# Shaping a nanobody against S-adenosylmethionine decarboxylase

The site on this S-adenosylmethionine decarboxylase from Flavobacteriaceae mixes oily side chains with charged ones. Covering a hydrophobic surface is generally favorable, but taking water away from a neighboring charge is costly unless a polar partner replaces it. A binder has to manage both within a small area.

The target sequence, which may be one domain of the protein: MPDKIISKTIEAKIYSFNIWIEETEAVNLKTIFEGLLKKSAFNILKFSDYHFPIKGYTCFWLLAESHLAIHTFPDDKKSYVELSSCNKEKLDVFVNTLKNIEF

The starting nanobody (VHH): QVQLQESGGGLVQAGGSLRLSCAAAGRTFSGSFFGWFRQAPGKEREFVGTMHIKFGDVYYADSVKGRFIISRDNAKNTVYLQMNSLKPEDTAVYYCAAYNLLSSSGSSSKYWGQGTQVTVSS

Modelled complex:
């Protein structure tokens, strides 16, 4: 048995990105953002969504790295997007890809 | 300001094909996405597919994937929707849109065409 145990402590960190966008159509949002997750090499474990009876749409991707969620507010013509990830590099790719799409 | 005009709609039998065009005109054409939407009578307008103008990536709704193809000509002023294996459920007014997901000014940047009717008979 070894006489000495060497351990490394890795501090857990969660990185986040949040943005308001002007698209509210559910299928367009799901299609584009799922594509962005895949381009950023996120490991999608599960997808769930809900269409509210009056209006509004919420969807959520459970990722191995944490989550992506979208909430639509059709009366205000905007949606809220939030991404959390313990993997900063994948989050940076997602954010940069999203920004390059618009500019 | 972007002005969009759809063309190529019409009547077609189930199983047939039709090609829609969306021509963009105006002084400034700067949308990030060029997309197709459709609206059947009594239903909400729904997403069909979209193309990112700069990178050329194309995204489709599941209901049309494998049957519809979005393309752009070399002049970059016209986007096409090739509709193959058409079904009666594809009957709708088809609209093109030029839009962004992000807005630095906080105002809407989505521009719509006037629509073109597609009717698929059984």
């Amino acid at each position: 048995m070894p006489d000495k145990i060497i351990s490394k402590t890795i501090e857990a960190k969660i990185y986040s990105f949040n943005i308001w966008i002007e698209e509210t159509e559910a299928v367009n949002l799901k299609t584009i953002f799922e594509g962005l997750l895949k381009k950023s090499a996120f490991n999608i474990l599960k997808f769930s969504d809900y269409h509210f009876p009056i209006k509004g749409y919420t969807c959520f991707w459970l990722l191995a790295e944490s989550h992506l969620a979208i909430h639509t507010f059709p009366d205000d013509k905007k949606s809220y997007v939030e991404l959390s990830s313990c993997n900063k590099e994948k989050l940076d790719v997602f954010v940069n890809t999203l920004k390059n799409i618009e500019f | 300001q972007v002005q969009l005009q759809e063309s190529g709609g019409g009547l077609v039998q189930a199983g047939g094909s039709l090609r829609l065009s969306c021509a963009a005109a105006g002084r400034t054409f700067s949308g990030s996405f060029f997309g197709w939407f459709r609206q059947a009578p009594g239903k909400e307008r729904e997403f069909v597919g979209t193309m990112h103008i700069k990178f050329g990536d194309v995204y489709y709704a599941d209901s049309v994937k494998g049957r519809f193809i979005i393309s752009r000509d070399n002049a970059k002023n016209t986007v096409y929707l090739q509709m193959n294996s058409l079904k009666p459920e594809d009957t709708a007014v088809y609209y093109c849109a030029a839009y962004n997901l992000l807005s630095s000014s906080g105002s809407s940047s989505k521009y719509w065409g006037q629509g073109t009717q597609v009717t698929v008979s059984s």

Every structure and outcome here is a computed prediction, and none comes from an experiment. Residues are numbered sequentially along each chain, without an antibody numbering scheme. Swaps are always in the binder, whose variable loops are CDR1, CDR2 and CDR3. Each mutant is built on and compared with the current lead, initially the starting nanobody.

## 1. p.Gly106Lys + p.Ser109Trp

In the binder's CDR3, Gly106 has no lasting contact and Ser109 only grazes target Glu22. The mutant is a far poorer predicted binder and is dropped. It has no reliable placement on the target, so contacts cannot explain the result, though the loop may struggle to accommodate the added bulk.

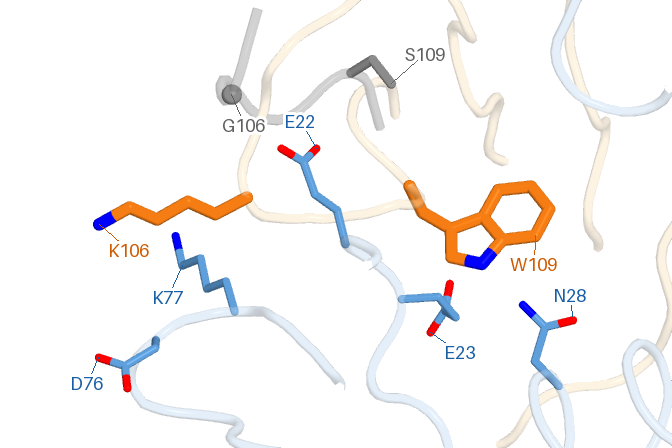
The p.Gly106Lys + p.Ser109Trp mutant overlaid on the lead's pose, with old side chains gray, new ones orange, and target residues including Glu22, Glu23 and Lys77 blue. The close-ups each come from a single predicted structure, whose polar contacts are dashed; the discussion ignores those that don't recur across predictions.

## 2. p.Tyr59Lys + p.Ser109Tyr

Tyr59 in CDR2 rests against Thr31 and Ile32 on a target helix, while binder Ser109 brushes target Glu22. The result is a much poorer predicted binder with no dependable pose, and the lead stays. Lysine may cover the helix less well than a ring does, but either swap could be responsible.

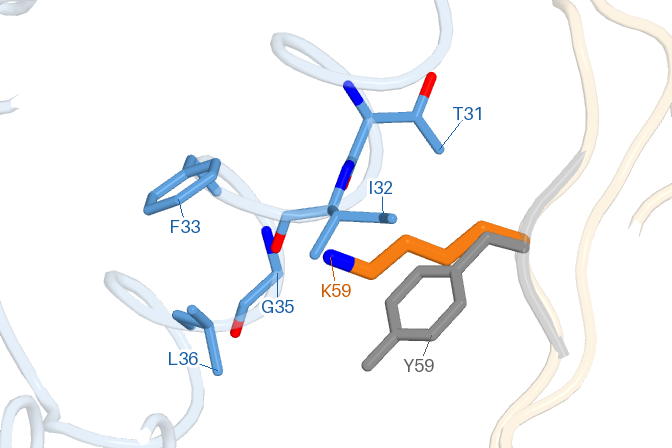
The p.Tyr59Lys swap overlaid on the lead's pose, near target Thr31, Ile32 and Gly35.

## 3. p.Tyr59Arg + p.Leu102Pro

Binder Tyr59 covers target Thr31 and Ile32. Leu102 in CDR3 touches target Ile19, Ile21 and Glu102, and its backbone hydrogen-bonds to that glutamate. This far poorer predicted binder is set aside. No convincing complex emerges, plausibly because both swaps disturb hydrophobic packing and proline lacks a backbone NH to donate.

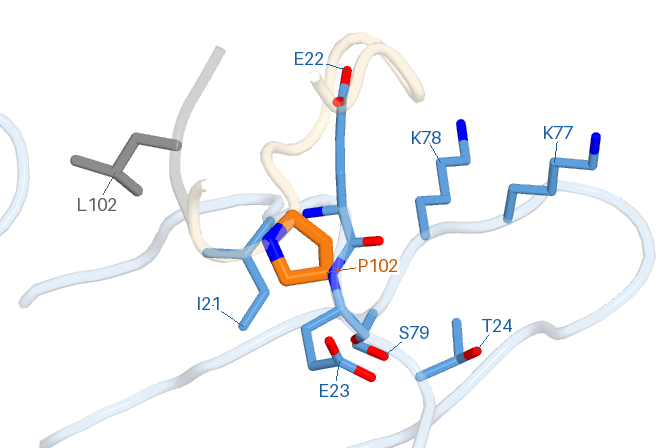
The p.Leu102Pro swap overlaid on the lead's pose, near target Ile21, Glu22 and Lys77.

## 4. p.Leu101Met + p.Ser107Val

Leu101 in CDR3 lies against target Glu23, Ile32 and Glu102, with backbone hydrogen bonds to Glu22 and Glu102. Binder Ser107 skims target Glu22. The pair gives a much poorer predicted binder and is discarded. Its placement is uncertain; flexible methionine may hold the loop less firmly than leucine, although valine could also be at fault.

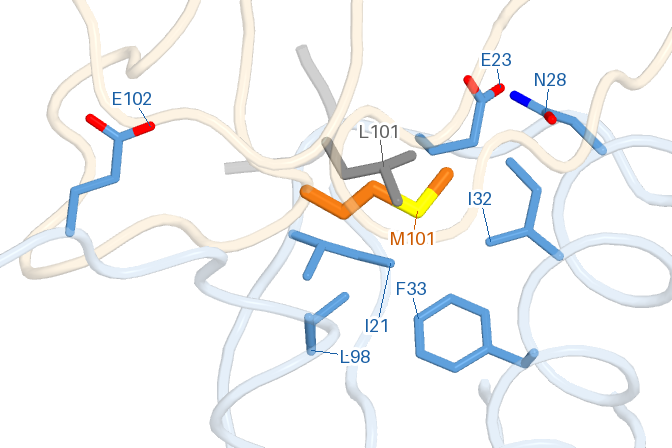
The p.Leu101Met swap among target Glu23, Ile32, Phe33 and Glu102.

## 5. p.Asn100Ser + p.Ser109Asn

Both CDR3 residues make only marginal contact, Asn100 with target Glu102 and Ser109 with target Glu22. The mutant is a better predicted binder and becomes the current lead.

Binder Ser100 hardly reaches target Glu22, but Asn109 lies against that glutamate and hydrogen-bonds to its backbone. The longer amide may bridge a gap that serine cannot, though neither swap is tested alone. Elsewhere, binder His52 gains a bond to the backbone of target Thr97, and binder Ser32 loses its bond to target Ile101.

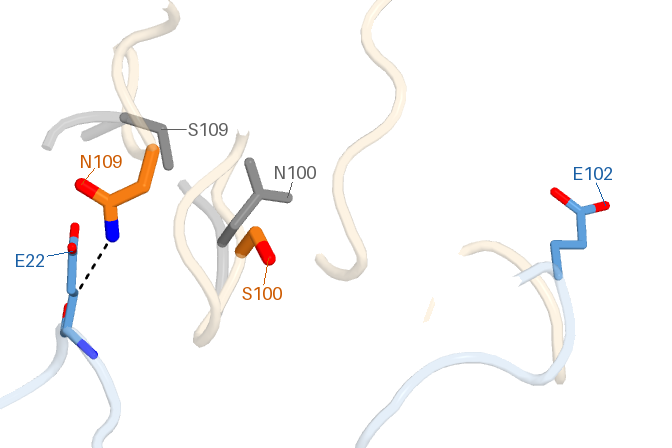
The p.Asn100Ser + p.Ser109Asn swaps beside target Glu22 and Glu102.

## 6. p.His52Ala + p.Ser103Phe

His52 in CDR2 bonds to the backbone of target Thr97 and touches target Asn100, while Ser103 in CDR3 hydrogen-bonds to target Glu22. Together the swaps yield a better predicted binder, and both are carried forward.

Binder Ala52 now sits against target Ile101, and the new phenylalanine meets the target's own Phe103. Binder Ser32 also gains a hydrogen bond to target Glu102. A smaller residue at 52 may let the surfaces settle together, or the added ring may supply the benefit.

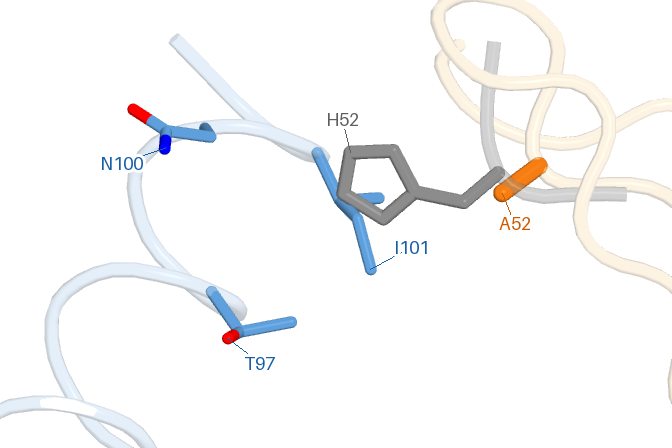
The p.His52Ala swap beside target Thr97, Asn100 and Ile101.

## 7. p.Phe33Trp + p.Tyr99Thr

Phe33 in CDR1 spans target Ile32 and Ile101, and Tyr99 in CDR3 touches and hydrogen-bonds to target Asn28. A far poorer predicted binder results, leaving the lead unchanged. With no trustworthy pose, one can only suggest that tryptophan crowds the isoleucines or that threonine falls short of the asparagine.

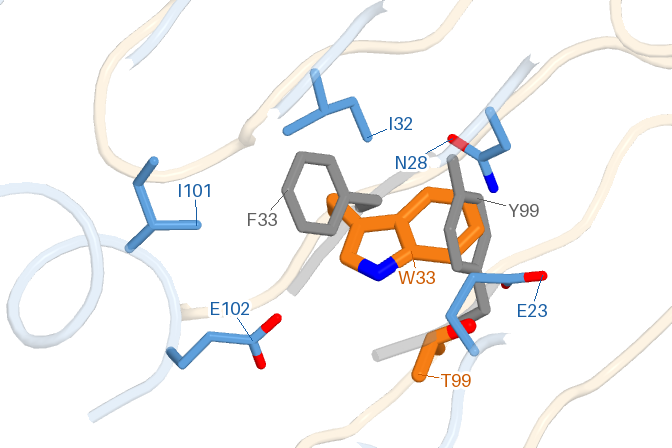
The p.Phe33Trp + p.Tyr99Thr swaps overlaid on the lead's pose, near target Asn28, Ile32 and Ile101.

## 8. p.Phe33Ser + p.Phe55Gln

Binder Phe33 covers target Ile32 and Ile101, while Phe55 in CDR2 covers target Asn100 and Ile101. The mutant is a much poorer predicted binder and is not kept. It finds no clear docking position, probably because polar replacements leave the isoleucines without hydrophobic partners.

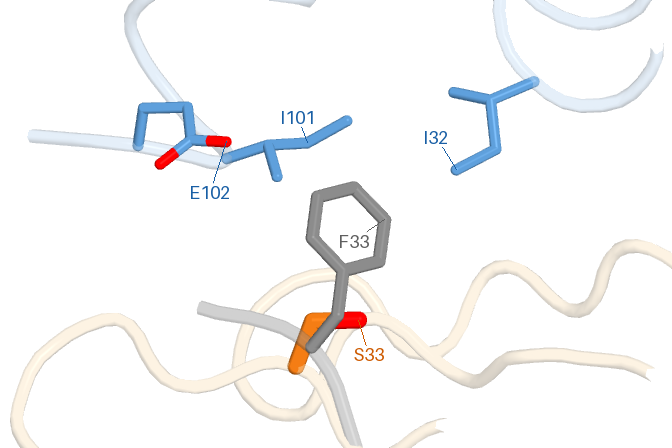
The p.Phe33Ser swap overlaid on the lead's pose, near target Ile32, Ile101 and Glu102.

## 9. p.Ser32Asn + p.Lys54Ser

Ser32 in CDR1 touches target Ile101 and hydrogen-bonds to target Glu102. Lys54 in CDR2 bonds to the backbone of target Phe103. These swaps make a far poorer predicted binder, so the lead stands.

Both new residues bond to the target backbone, Asn32 at Ile101 and Glu102, and Ser54 at Ile101. However, binder Leu101 loses a backbone bond to target Glu23, and binder Leu102 leaves target Leu98. The new local bonds may come at the expense of how CDR3 sits.

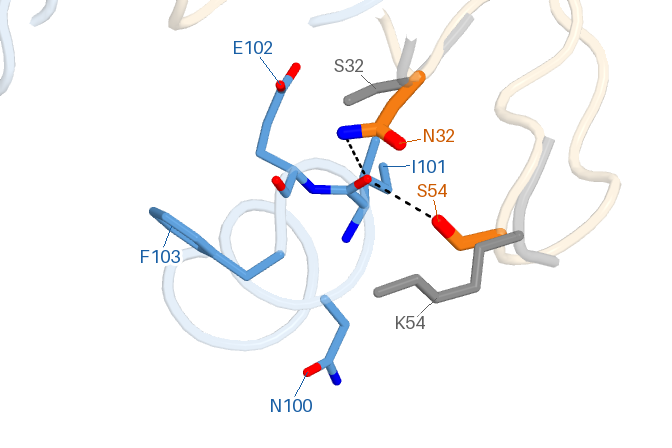
The p.Ser32Asn + p.Lys54Ser swaps beside target Ile101, Glu102 and Phe103.

## 10. p.Ser100Asp + p.Leu102Ile

Binder Ser100 hydrogen-bonds to target Glu102 in the current lead, and binder Leu102 nestles among target Ile19, Ile21, Leu98, Glu102 and Phe103. The mutant is rejected as a much poorer predicted binder. No reliable pose is found. Repulsion between aspartate and the target glutamate is a plausible cause, though isoleucine's different branching could contribute.

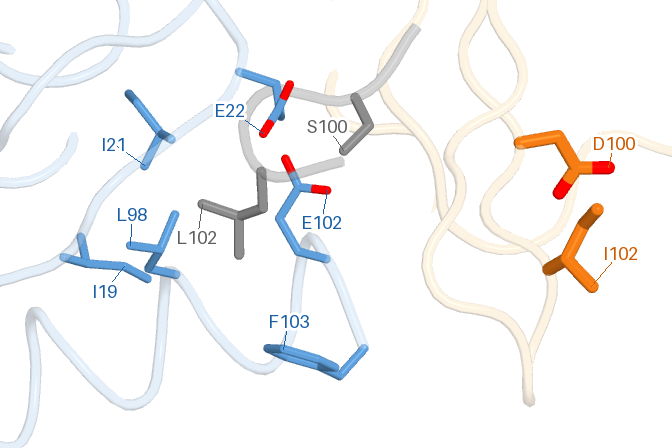
The p.Ser100Asp + p.Leu102Ile swaps overlaid on the lead's pose, near target Ile19, Ile21 and Glu102.

## 11. p.Leu101Tyr + p.Lys110Arg

Binder Leu101 pairs its backbone with those of target Glu22 and Glu23 and contacts target Ile32 and Phe33. Lys110 in CDR3 forms a salt bridge with target Glu23. This combination is a far poorer predicted binder, lacks a settled pose and is dropped. Since arginine keeps the charge, an oversized tyrosine seems the likelier cause.

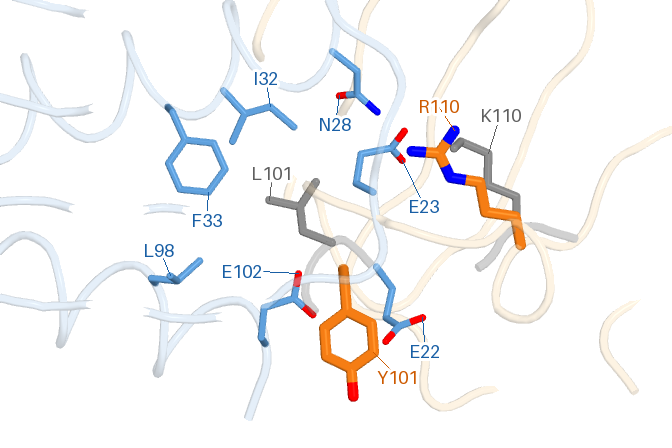
The p.Leu101Tyr + p.Lys110Arg swaps overlaid on the lead's pose, near target Glu23, Ile32 and Phe33.

## 12. p.Phe55Ile + p.Phe103Arg

Binder Phe55 lies on target Asn100 and Ile101, and binder Phe103 on target Phe103. The outcome is a better predicted binder, which takes over as the current lead.

Binder Ile55 keeps the same partners, suggesting that a ring is unnecessary there. Binder Arg103 forms a salt bridge with target Glu102 and hydrogen-bonds to its backbone. This charge pairing may outweigh the contacts lost, including binder Leu101's backbone bond to target Glu23, but the swaps' effects cannot be separated.

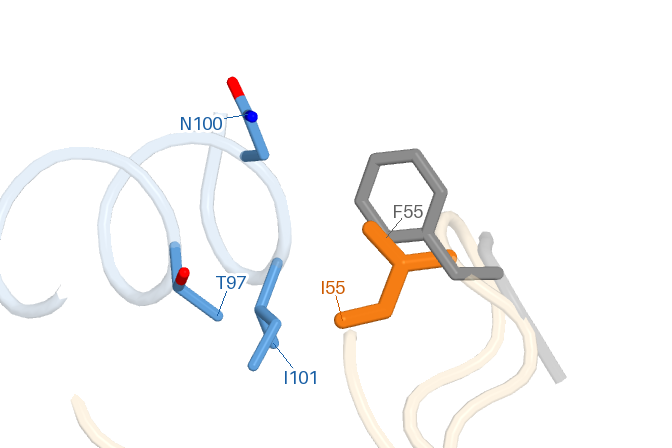
The p.Phe55Ile swap beside target Thr97, Asn100 and Ile101.

## 13. p.Ser32Leu + p.Asn109Lys

Binder Ser32 touches target Ile101 and bonds to Glu102, while binder Asn109 touches target Glu22 and now bonds to Glu23. Replacing them gives a much poorer predicted binder, and the lead holds. Neither new residue keeps a stable contact, and binder Arg103 loses its salt bridge. Compact polar groups apparently fit better here, even where a positive charge looks attractive.

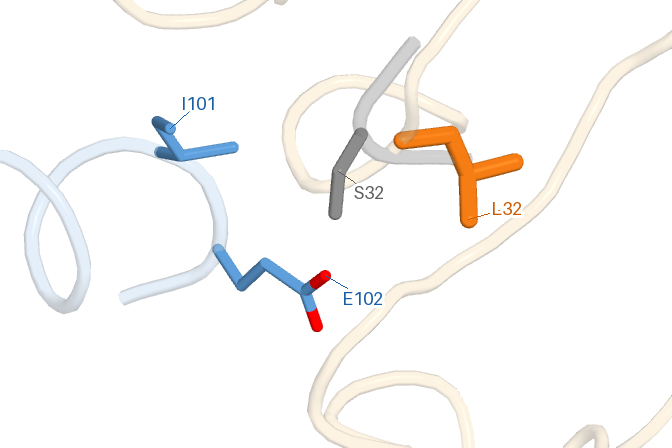
The p.Ser32Leu swap beside target Ile101 and Glu102.

## 14. p.Phe33Asn + p.Thr50His

Binder Phe33 contacts target Ile32 and Ile101, and Thr50 in CDR2 also leans on Ile32. The mutant, a far poorer predicted binder, goes no further. Its pose is unresolved, but losing the ring and introducing a bulkier histidine could both spoil the fit around target Ile32.

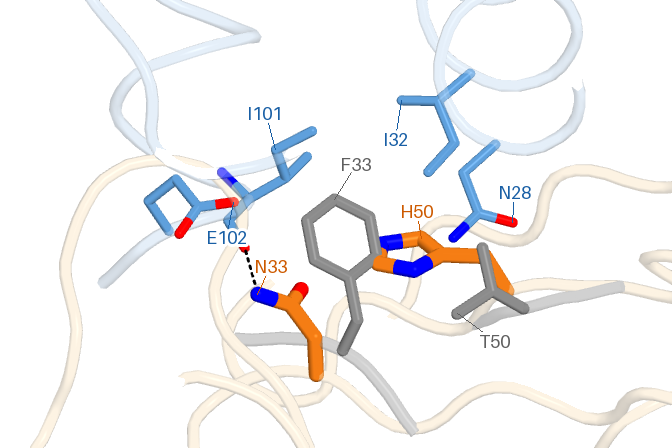
The p.Phe33Asn + p.Thr50His swaps near target Asn28, Ile32 and Ile101.

## 15. p.Tyr59Lys + p.Tyr99Trp

Binder Tyr59 now lies over target Ile32 and Gly35, and binder Tyr99 hydrogen-bonds to target Asn28. The swaps produce a much poorer predicted binder with no credible placement, and neither is kept. Every mutant with a positive charge at 59 has fared badly, hinting that the helix prefers a flat ring, although each carries another swap.

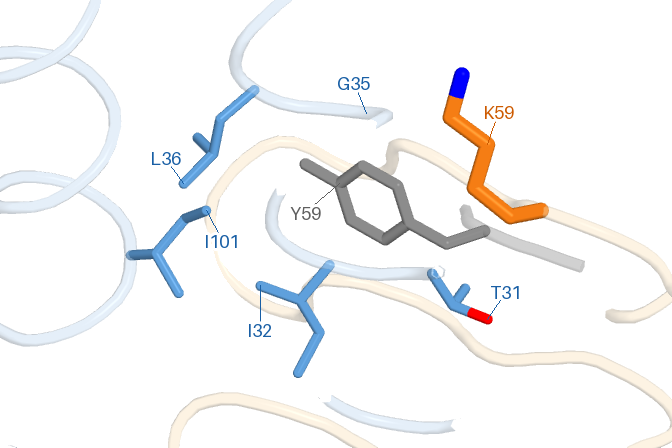
The p.Tyr59Lys swap near target Thr31, Ile32 and Gly35.

## 16. p.Lys54Arg + p.Leu102Ile

Binder Lys54 touches target Phe103 and bonds to its backbone, while binder Leu102 contacts target Ile19, Ile21, Glu102 and Phe103. The mutant is a comparable predicted binder, so the lead is retained.

Binder Arg54 still touches target Phe103 but bonds to the backbone of Ile101, and binder Ile102 loses only target Ile21. Similar chemistry seems tolerated at both positions, which points toward aspartate as the trouble in mutant 10, although that was built on a different lead.

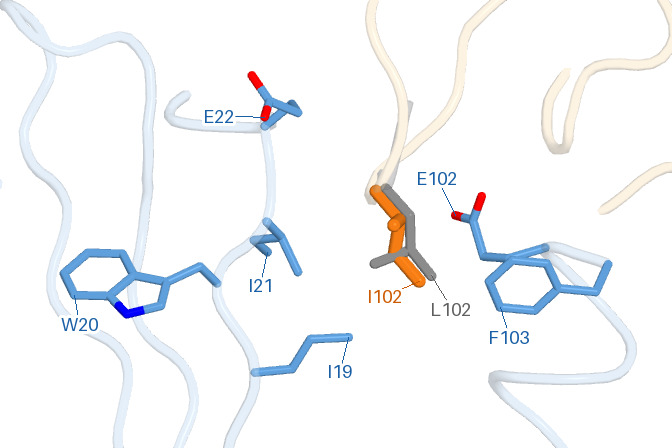
The p.Leu102Ile swap among target Ile19, Ile21 and Phe103.

## 17. p.Asp57Leu + p.Arg103His

Asp57 in CDR2 forms a salt bridge with target Lys39, as binder Arg103 does with target Glu102. This mutant is a poorer predicted binder and is left behind. Leucine still touches the lysine but cannot pair with its charge, and the shorter, mostly neutral histidine scarcely reaches target Glu22 and Glu102. The missing salt bridges probably explain the decline.

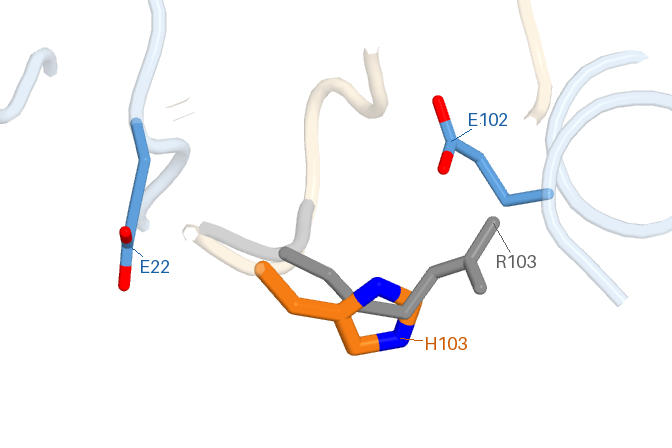
The p.Arg103His swap beside target Glu22 and Glu102.

## 18. p.Tyr99Trp + p.Leu102Lys

Binder Tyr99 bonds to target Asn28, and binder Leu102 reaches Ile19 and Ile21 on a target strand. A much poorer predicted binder follows, and the lead remains.

Tryptophan shifts onto target Ile32 without the hydrogen bond. Lysine stays by target Glu102 and Phe103 but leaves the strand's isoleucines, as might be expected of a charge facing an oily patch. Either loss could matter.

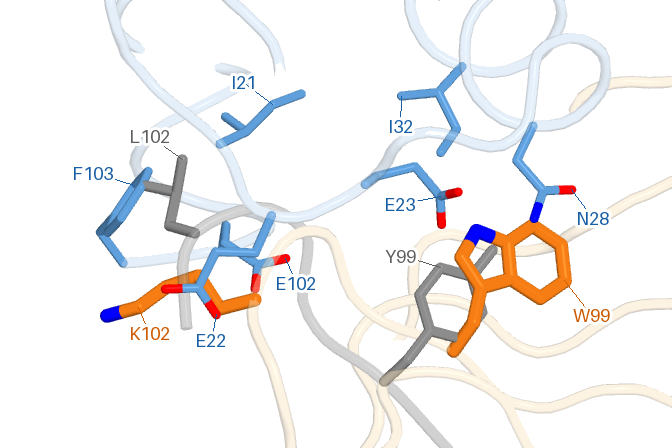
The p.Tyr99Trp + p.Leu102Lys swaps near target Asn28, Ile32, Glu102 and Phe103.

## 19. p.Ser32Phe + p.Lys54His

Binder Ser32 sits against target Ile101 and bonds to Glu102, while binder Lys54 bonds to the backbone of target Phe103. The pair makes a far poorer predicted binder and is not adopted.

Histidine preserves the backbone bond, but phenylalanine finds no lasting contact, and binder Leu102 slips off target Ile19 and Ile21. Position 32 may have too little room for a ring.

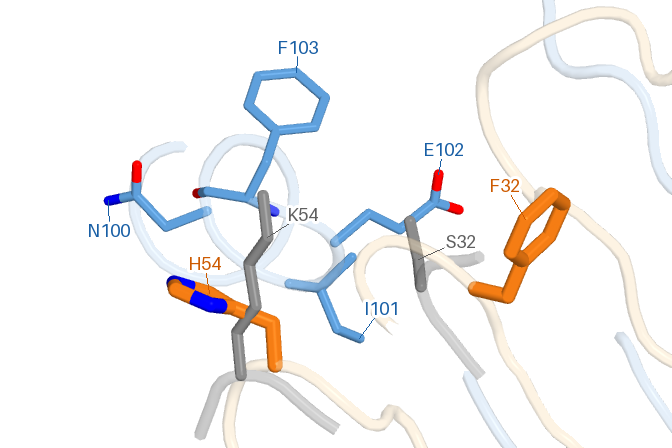
The p.Ser32Phe + p.Lys54His swaps beside target Ile101, Glu102 and Phe103.

## What this target wants from a binder

The best design is mutant 12, a far better predicted binder than the start, with a confidently modelled interface. Relative to the start, it carries p.His52Ala + p.Phe55Ile + p.Asn100Ser + p.Ser103Arg + p.Ser109Asn.

Its sequence: QVQLQESGGGLVQAGGSLRLSCAAAGRTFSGSFFGWFRQAPGKEREFVGTMAIKIGDVYYADSVKGRFIISRDNAKNTVYLQMNSLKPEDTAVYYCAAYSLLRSSGSSNKYWGQGTQVTVSS

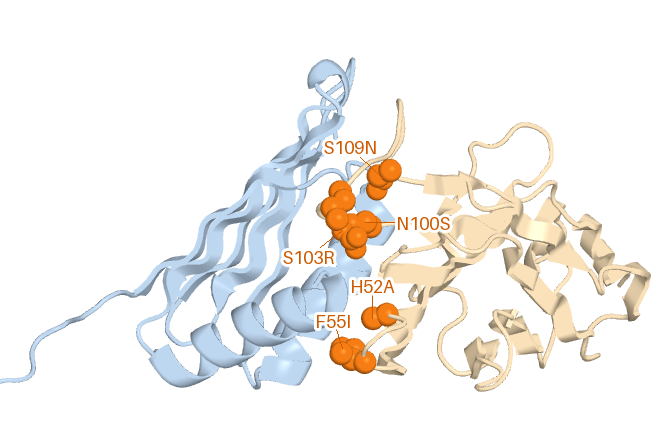
The whole final complex, with the target pale blue, the binder pale orange and the side chains that differ from the start as orange spheres.

Because the swaps come in pairs, preferences at single positions are inferences. The predictions favor close hydrophobic cover over target Ile32 and Ile101, supplied by binder Phe33, Thr50, Ala52, Ile55, Tyr59 and Leu101, with framework Phe47 alongside on target Val27, Asn28 and Thr31. Binder position 102 suits a branched aliphatic residue facing target Ile19 and Phe103.

Around that core, they favor opposite charges: binder Arg103 with target Glu102, binder Lys110 with target Glu23, and binder Asp57 with target Lys39. They also favor compact, neutral hydrogen-bonding residues at binder positions 32, 100 and 109, tyrosine at 99 for target Asn28, and lysine or arginine at 54 to reach the target backbone.

In the binder, the predictions argue against enlarging Ser32, replacing Phe33 or Leu101, placing a positive charge at 59 or 102, putting proline at 102, or setting an acid at 100 beside the target's glutamates.